Scientist: The target is small ribosomal subunit protein bS18 from Petrotoga mobilis: MAYVKKERKRIKKCKLCRDNVEYIDYKDVRKLKEFMNDKGKILPKRINGNCAKHQRMVRTAIQRARKMMLVPYVNE

The starting binder is an antibody Fv: VH: QITLKESGPTLVKPTQTLTLTCTFSGFSLDTDYIGLSWIRQPPGKALEWLASILPDDLKKYNPSLKSRLTVTKDTSKNQVVLTMTNMDPVDTATYYCARAFRLRFDYWGQGTLVTVSS VL: DIQMTQSPSSLSTSVGDRVTITCRASQDEFIRVAWYQQKPGKAPKLLIYDNSKLESGVASRFSGSGSGTDFTFTISSLQPEDVATYFCQQFFYGLSTFGQGTKLEIK

The predicted pose of the binder on its target:
């Protein structure tokens, strides 16, 4: 019997790509916290492990959450 | 100059609905990323947050009182209205409105004492 | 829900003494604490925000510190006009809670 190799797409380090994330809810504070340090600053793309697209989405969501008083305001 | 003032009845009977109005000036709930909150304080006791209207008309309520509370705004009149149903004597308190800004209450009204009794 | 446990509930001390009041949050959820002073018959007055920042016009003897779940409010040298009740407060996810208050008196 021939052994069937499953073709595996390269797994990106971006957790959001692996989870097929197409939208980041600014109200989901638990998820946003994963991308912030203990002072509420947005972690750099390299530290977050995000691709450029997802890093922009995270930044937009966190900045809105700050203005909506859902997470601490940080002037970056 | 930022001001807030609470208005409404000072005496309410048990089971009645309380309606309080906060009239404010010197800031905008539509454009300034500012919220307006209601906080009460029974005589001699701790402050208790009740409800907020946050930016983008996001409304938040104290979970223990959520079924009894409604907060609405009328930005044309610079007013926010709190409605609290089924009042009980334990709800006797001074009711404050306060401006919420970047996770704090920086301006407060003078408060209005509401007594709930027969 | 995040609860704020404030201690002590009351404190009696002397003019010139250092006063320390603490608040503990029930969860470590980006807690940012504000501290308020309330005199009898008056609305609360904001003193400290963002854990440690002094509100404009507030005397420098008032300070705040802490992070995570443990927060401290300090009066470096108690003055007679500081007799009041003090409250901590936090926001999380648009919800807010206060500590139960500390009544400060002079011996």
């Amino acid at each position: 019997m021939a052994y069937v190799k499953k073709e595996r797409k390269r797994i990106k380090k971006c957790k959001l790509c692996r989870d097929n994330v197409e939208y980041i809810d600014y109200k989901d504070v638990r998820k946003l916290k994963e991308f912030m340090n203990d002072k509420g600053k947005i972690l750099p793309k390299r530290i977050n492990g995000n691709c450029a697209k997802h890093q922009r989405m995270v930044r937009t969501a966190i900045q809105r959450a700050r203005k909506m008083m859902l997470v601490p305001y940080v002037n970056e | 100059q930022i001001t807030l003032k609470e208005s409404g009845p000072t005496l309410v009977k048990p089971t009645q609905t309380l309606t309080l109005t906060c009239t404010f000036s010197g800031f905008s709930l539509d454009t300034d990323y500012i919220g307006l909150s209601w906080i009460r304080q029974p005589p001699g006791k701790a402050l208790e947050w009740l409800a907020s209207i946050l930016p983008d008309d996001l409304k938040k309520y104290n979970p223990s009182l959520k079924s009894r509370l409604t907060v609405t705004k009328d930005t044309s009149k610079n007013q926010v209205v709190l409605t609290m149903t089924n009042m009980d004597p334990v709800d006797t308190a001074t009711y404050y409105c306060a401006r919420a800004f970047r996770l704090r209450f920086d301006y407060w009204g003078q408060g209005t004492l509401v007594t709930v009794s027969s | 829900d995040i609860q704020m446990t404030q201690s002590p509930s009351s404190l009696s001390t002397s003019v010139g003494d250092r006063v320390t009041i603490t608040c503990r949050a029930s969860q470590d959820e980006f807690i940012r604490v504000a501290w308020y002073q309330q005199k009898p018959g008056k609305a609360p007055k904001l003193l400290i925000y963002d854990n440690s920042k002094l509100e404009s016009g507030v005397a420098s003897r008032f300070s705040g510190s802490g992070s995570g779940t443990d927060f401290t409010f300090t009066i470096s040298s108690l003055q007679p006009e500081d007799v009041a009740t003090y409250f901590c407060q936090q926001f999380f996810y648009g919800l807010s809670t206060f500590g139960q208050g500390t009544k400060l008196e002079i011996k």

Where do they meet?

Colleague: The site centres on the target's M68, M69, L70, P72 and Y73, a largely nonpolar stretch running from a helix into a loop. Around it lie V29, M36 and charged residues such as K33, D38, R64 and K67. Binder residues carry H: or L: for the heavy or light chain, and target residues have no prefix. Numbering is sequential along each chain. All structures and binding effects here are computed predictions, not laboratory measurements.

Scientist: Relative to the starting design, would H:G35R be expected to raise or lower binding?

Colleague: Lower it, most likely. H:G35 in CDR-H1 only grazes M69, and with arginine there is no reliable model of the complex. A long charged side chain may not fit there. The start remains the running best.

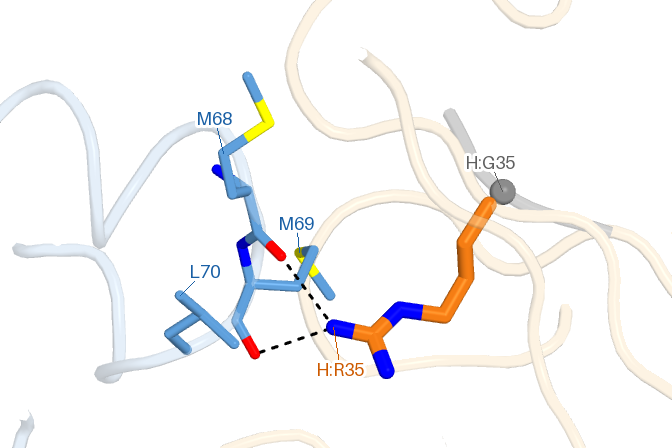
H:G35R near M68, M69 and L70, with the old side chain gray, the new one orange and target residues blue. Dashes in these pictures mark polar contacts in a single prediction; the text follows the consensus of the predictions, so the two can differ.

Scientist: Could L:Y93F boost binding?

Colleague: No, predicted binding stays level, so tyrosine stays. Either ring at this CDR-L3 position rests against V29, suggesting that the hydroxyl adds little.

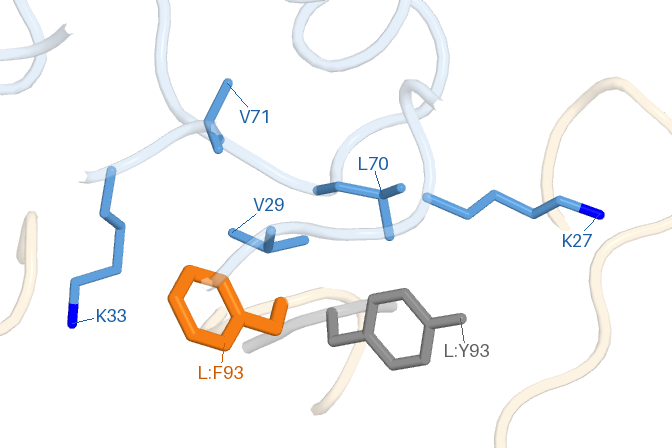
L:Y93F with target residues V29, K33 and L70.

Scientist: True or false: with H:R102K, the design no longer binds as well as the running best.

Colleague: False; it is predicted to bind better and becomes the running best. Both positive side chains lie against Y73 from CDR-H3. The new contacts are in CDR-H1: H:D32 meets K67, while H:Y33 meets R66 and forms a backbone-to-backbone hydrogen bond with K67. Lysine may let that loop settle differently, though this need not be the cause of the gain.

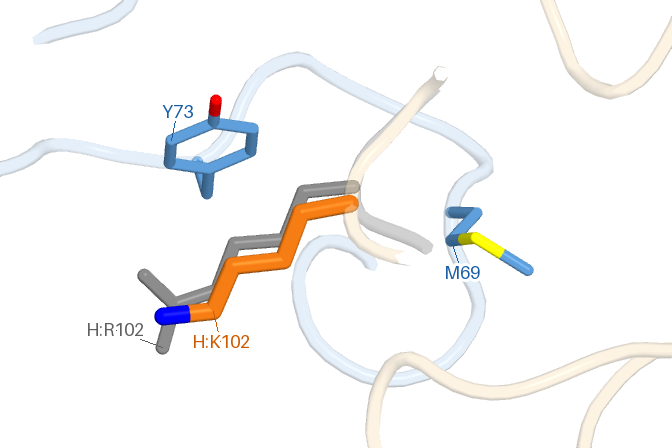
H:R102K with target residues M69 and Y73.

Scientist: Would adding L:Y93N be expected to raise or lower binding?

Colleague: Raise it, most likely, and it is carried forward. Asparagine keeps the V29 contact, and two hydrogen bonds appear between backbones: L:N93 with L70, and L:G94 with M69. Since phenylalanine makes no difference, I infer that replacing the ring with a smaller, polar group helps CDR-L3 line up with the target's main chain.

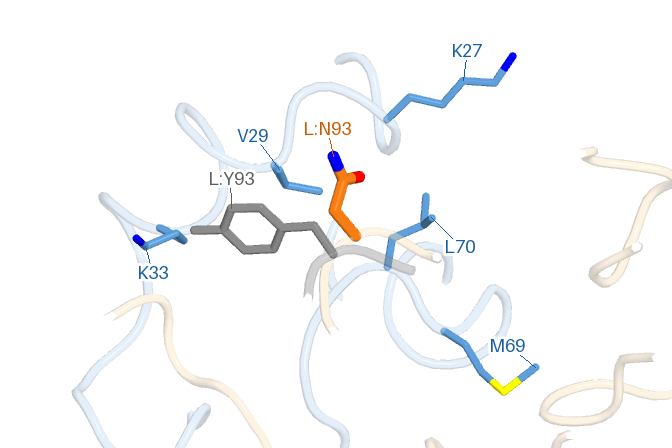
L:Y93N with target residues V29, M69 and L70.

Scientist: Could H:L58P strengthen binding?

Colleague: No, predicted binding falls sharply, so leucine stays. H:L58 in CDR-H2 covers M68 and L70, whereas proline holds no lasting contact. H:Y33 gains a contact with Y73, but L:R32 loses its hydrogen bond to the Y73 backbone. Proline probably both uncovers a hydrophobic patch and constrains the binder's backbone.

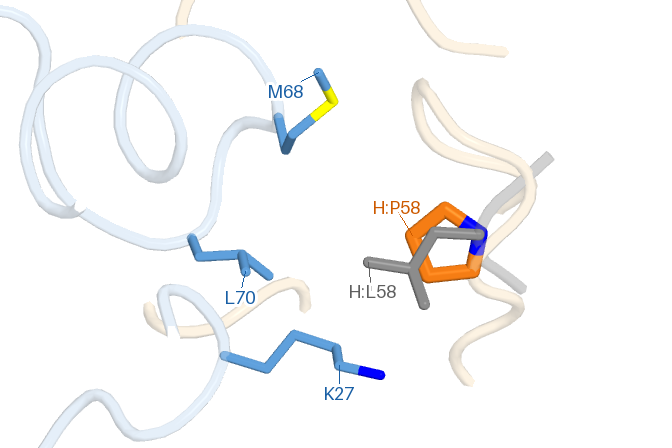
H:L58P with target residues K27, M68 and L70.

Scientist: True or false: with H:G35Y, the design binds less well than the running best.

Colleague: True, it is predicted to bind less well, and glycine stays. Where glycine scarcely reaches M69, tyrosine presses against it and hydrogen-bonds to the backbones of M68 and M69. H:L58 also picks up K27. These added contacts don't explain the loss. With arginine also unfavorable, a bulky residue here may carry a cost in strain.

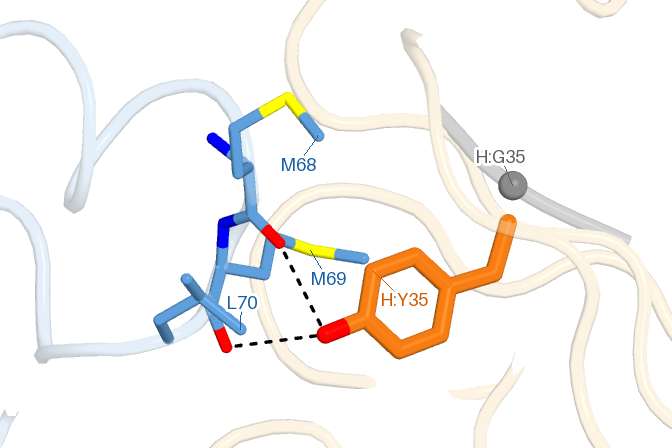
H:G35Y with target residues M68, M69 and L70.

Scientist: Would H:L58M be expected to raise or lower binding?

Colleague: Neither; it would likely leave binding unchanged, so leucine remains. Methionine retains M68 and L70 and also reaches Y26 and K27. Covering the first pair with a nonpolar side chain seems to be what counts.

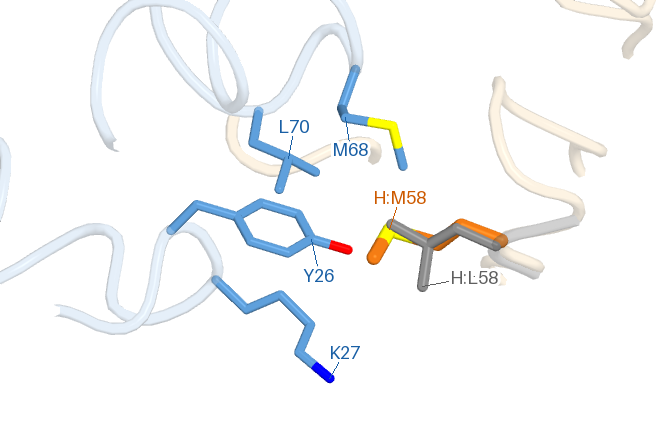
H:L58M with target residues Y26, K27, M68 and L70.

Scientist: Could L:F30L boost affinity for the target?

Colleague: Yes, predicted binding improves, and this design becomes the running best. Before the mutation, L:F30 in CDR-L1 lies against K33, N37, D38 and P72. Leucine touches M36 in place of N37 and keeps the others. Phenylalanine also reaches M36 in the starting design, so that contact alone is a doubtful explanation. A smaller, branched hydrophobic group may simply fit better.

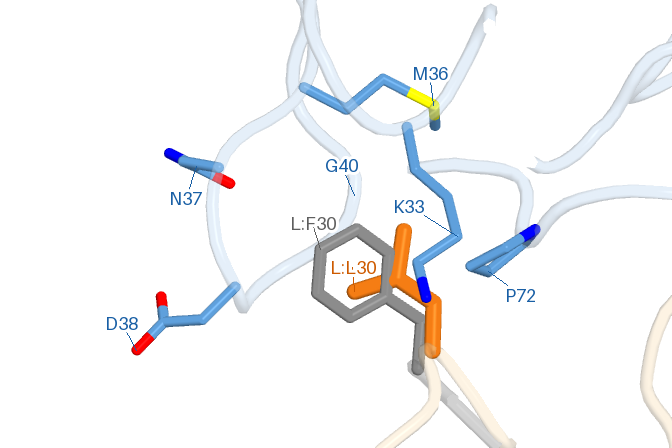
L:F30L with target residues K33, M36, N37, D38 and P72.

Scientist: True or false: with L:L30H, the design no longer matches the running best.

Colleague: True, modelled binding is weaker, and leucine is kept. Histidine holds on to D38 but loses K33, M36 and P72. New contacts from H:A100 to M69 and from L:E29 to K33 do not make up the difference. A polar ring presumably suits the methionine and proline surfaces less well.

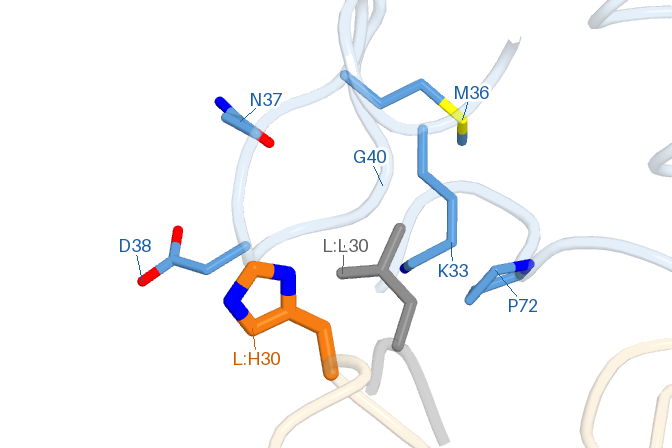
L:L30H with target residues K33, M36, D38 and P72.

Scientist: Would the reversal H:K102R be expected to raise or lower binding?

Colleague: Neither; binding would likely stay about the same, so lysine remains. Arginine still lies against Y73. The CDR-H1 contacts with R66 and K67 that came with lysine disappear, while H:L54, H:P55 and H:A100 gain contacts with M69. These arrangements may be comparable now that the light chain has changed. Lysine's earlier advantage seems to depend on context.

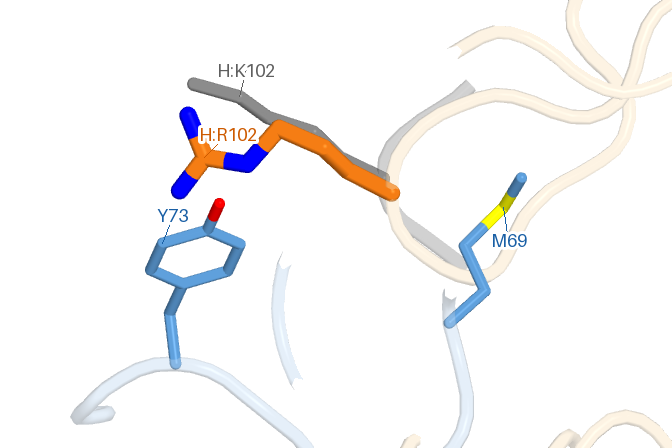
H:K102R with target residues M69 and Y73.

Scientist: Could L:Y49H improve binding?

Colleague: No, computed binding stays level, and the mutation is set aside. This framework position only brushes Y73 with either residue. L:D50 in CDR-L2 loses its hydrogen bond to Y73 at no evident cost.

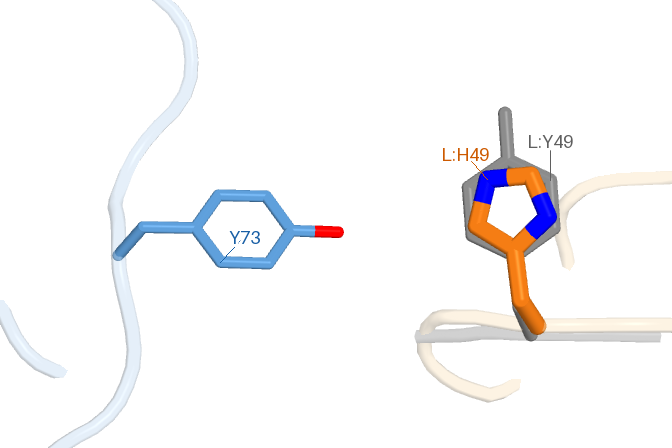
L:Y49H with target residue Y73.

Scientist: True or false: with L:Y49R, the design binds less well than the running best.

Colleague: False; it is predicted to bind about as well, and tyrosine stays. Arginine gives up even the faint touch on Y73 and finds no stable partner, consistent with a position at the fringe of the site.

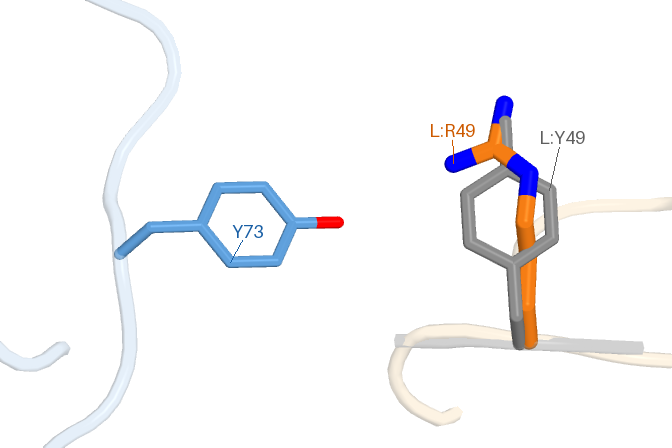
L:Y49R with target residue Y73.

Scientist: Relative to the running best, would H:K102W be expected to raise or lower binding?

Colleague: Lower it, most likely, and by a lot, so lysine is kept. Lysine lies against Y73, but the tryptophan design cannot be placed on the target with confidence, leaving no contacts to interpret. Since lysine and arginine both serve, the position may need flexibility, positive charge or both.

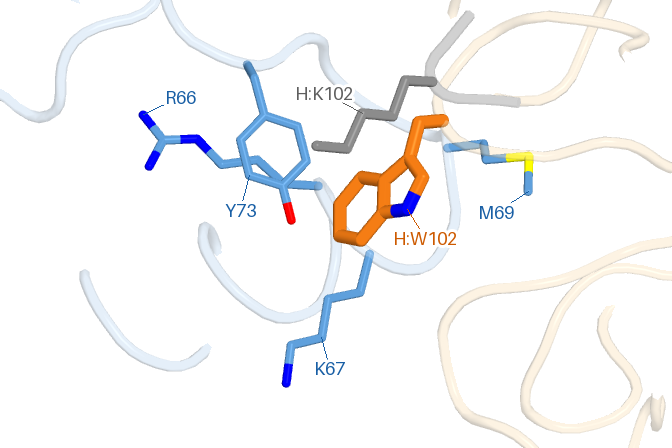
H:K102W with target residues R66, K67, M69 and Y73.

Scientist: Could L:F92I boost binding?

Colleague: No, it is expected to stay level, and phenylalanine remains. The CDR-L3 ring rests on V29 and K33, while isoleucine only skims L70, V71 and P72. Meanwhile L:E29 gains a backbone hydrogen bond with K33 and L:L30 reaches G40, which may offset the lost packing.

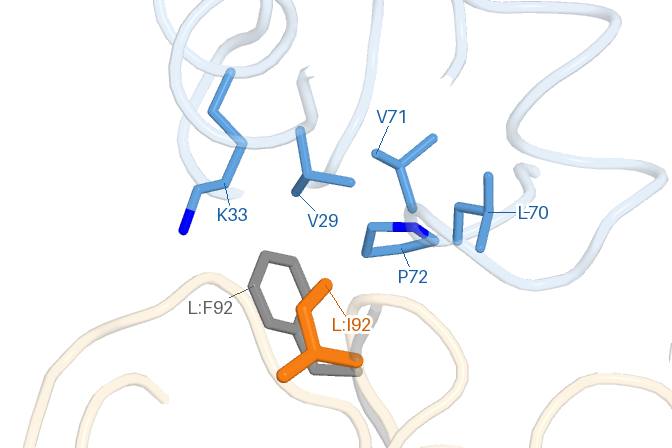
L:F92I with target residues V29, K33, L70, V71 and P72.

Scientist: True or false: with H:D56E, the design no longer binds as well as the running best.

Colleague: False; predicted binding is much the same, so aspartate stays. Both acids form a salt bridge from CDR-H2 to R64 and touch M68. With the charge preserved, the extra length seems easy to accommodate.

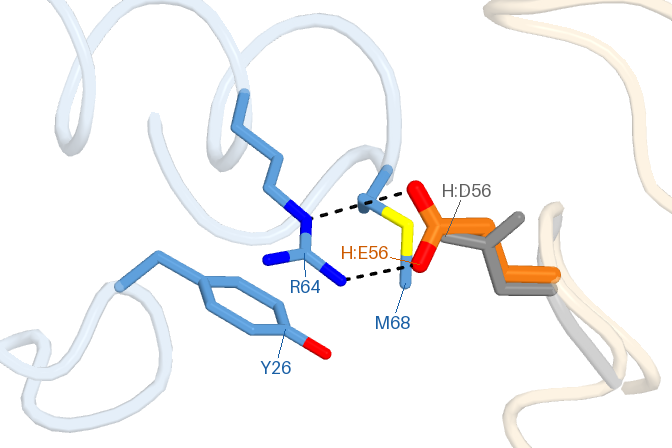
H:D56E with target residues Y26, R64 and M68.

Scientist: Would L:L30Q be expected to raise or lower binding?

Colleague: Lower it greatly, by the prediction, so leucine stays. Like histidine, glutamine keeps only D38 and loses K33, M36 and P72, again pointing to a need for a hydrophobic side chain. The heavy chain also trades contacts at R66 and K67 for ones at M69. That same trade accompanies H:K102R without harm, so the local loss is the likelier cause.

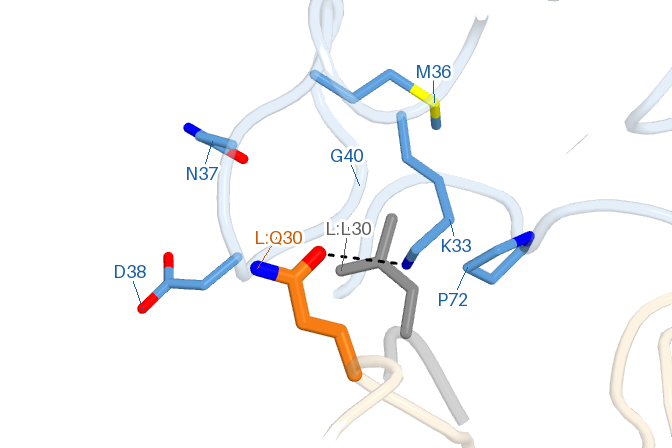
L:L30Q with target residues K33, M36, D38 and P72.

Scientist: Could H:F101Y increase affinity?

Colleague: No, modelled binding holds steady, and the running best is unchanged. Either ring at this CDR-H3 position hardly reaches M69, so the added hydroxyl appears to have nothing on the target to engage.

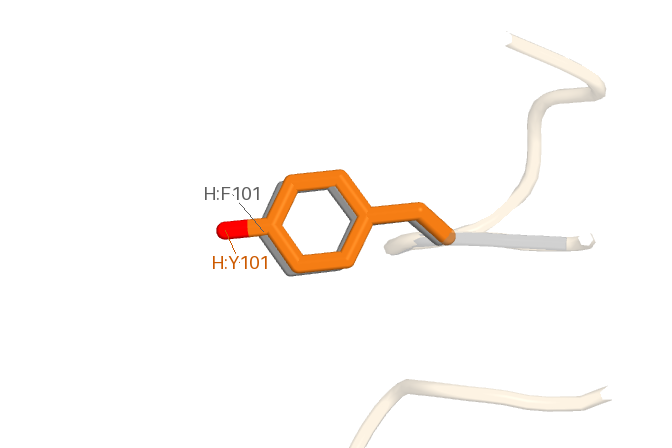
H:F101Y, with no target residue near enough to be drawn.

Scientist: True or false: with L:R32I, the design binds less well than the running best.

Colleague: True, predicted binding drops, and arginine stays. From CDR-L1, L:R32 hydrogen-bonds to the backbones of K39 and Y73 and rests on P72. Isoleucine, whose side chain cannot donate hydrogen bonds, keeps only P72. Y73 also loses its packing with H:L103 and its hydrogen bonds with H:R104 and L:D50, although H:Y33 now reaches it and H:A100 reaches M69. Arginine probably helps hold this target loop where both chains can engage it.

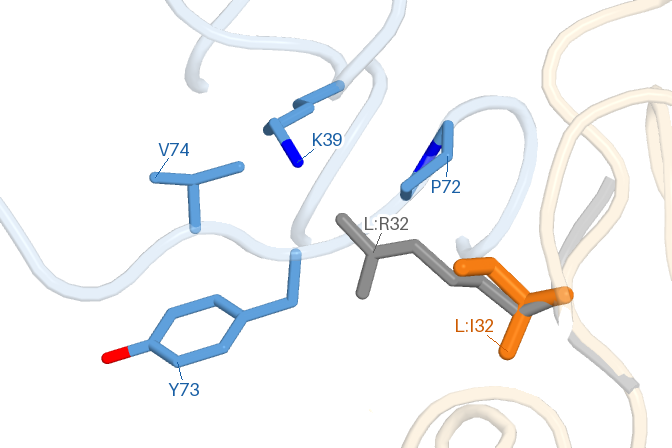
L:R32I with target residues K39, P72, Y73 and V74.

Scientist: Which design comes out best overall?

Colleague: The one carrying H:R102K, L:Y93N and L:F30L, which is predicted to bind far better than the start and has a confidently modelled interface. Its sequence is: VH: QITLKESGPTLVKPTQTLTLTCTFSGFSLDTDYIGLSWIRQPPGKALEWLASILPDDLKKYNPSLKSRLTVTKDTSKNQVVLTMTNMDPVDTATYYCARAFKLRFDYWGQGTLVTVSS VL: DIQMTQSPSSLSTSVGDRVTITCRASQDELIRVAWYQQKPGKAPKLLIYDNSKLESGVASRFSGSGSGTDFTFTISSLQPEDVATYFCQQFFNGLSTFGQGTKLEIK

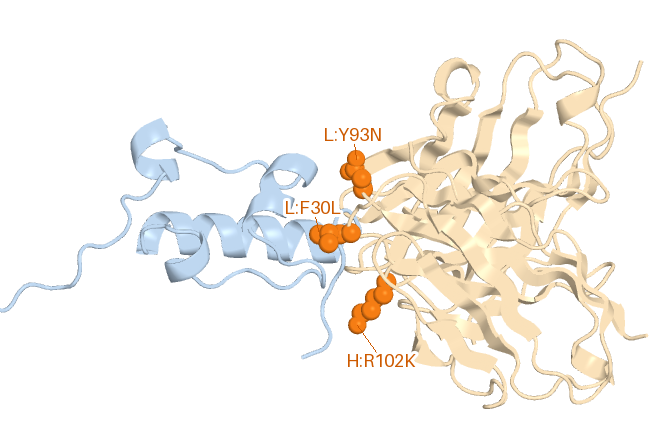
The whole final complex, with the target pale blue, the binder pale orange and side chains that differ from the start as orange spheres.

Scientist: So what does this target want from a binder?

Colleague: The predictions favor hydrophobic packing combined with hydrogen bonds to the target's backbone. They prefer leucine at L:30 against M36 and P72, and leucine or methionine at H:58 over M68 and L70. They favor arginine at L:32 to reach the backbones of K39 and Y73, and asparagine over an aromatic residue at L:93, where CDR-L3 pairs with the main chain of M69 and L70. H:102 does best with a flexible, positive side chain beside Y73, and either acid at H:56 can pair with R64.

They disfavor bulk in place of H:G35, proline at H:58, tryptophan at H:102, polar residues at L:30 and isoleucine at L:32. The mutations at L:49, L:92 and H:101 make little predicted difference. Extra contacts alone, as H:G35Y and H:L58M show, do not guarantee better predicted binding.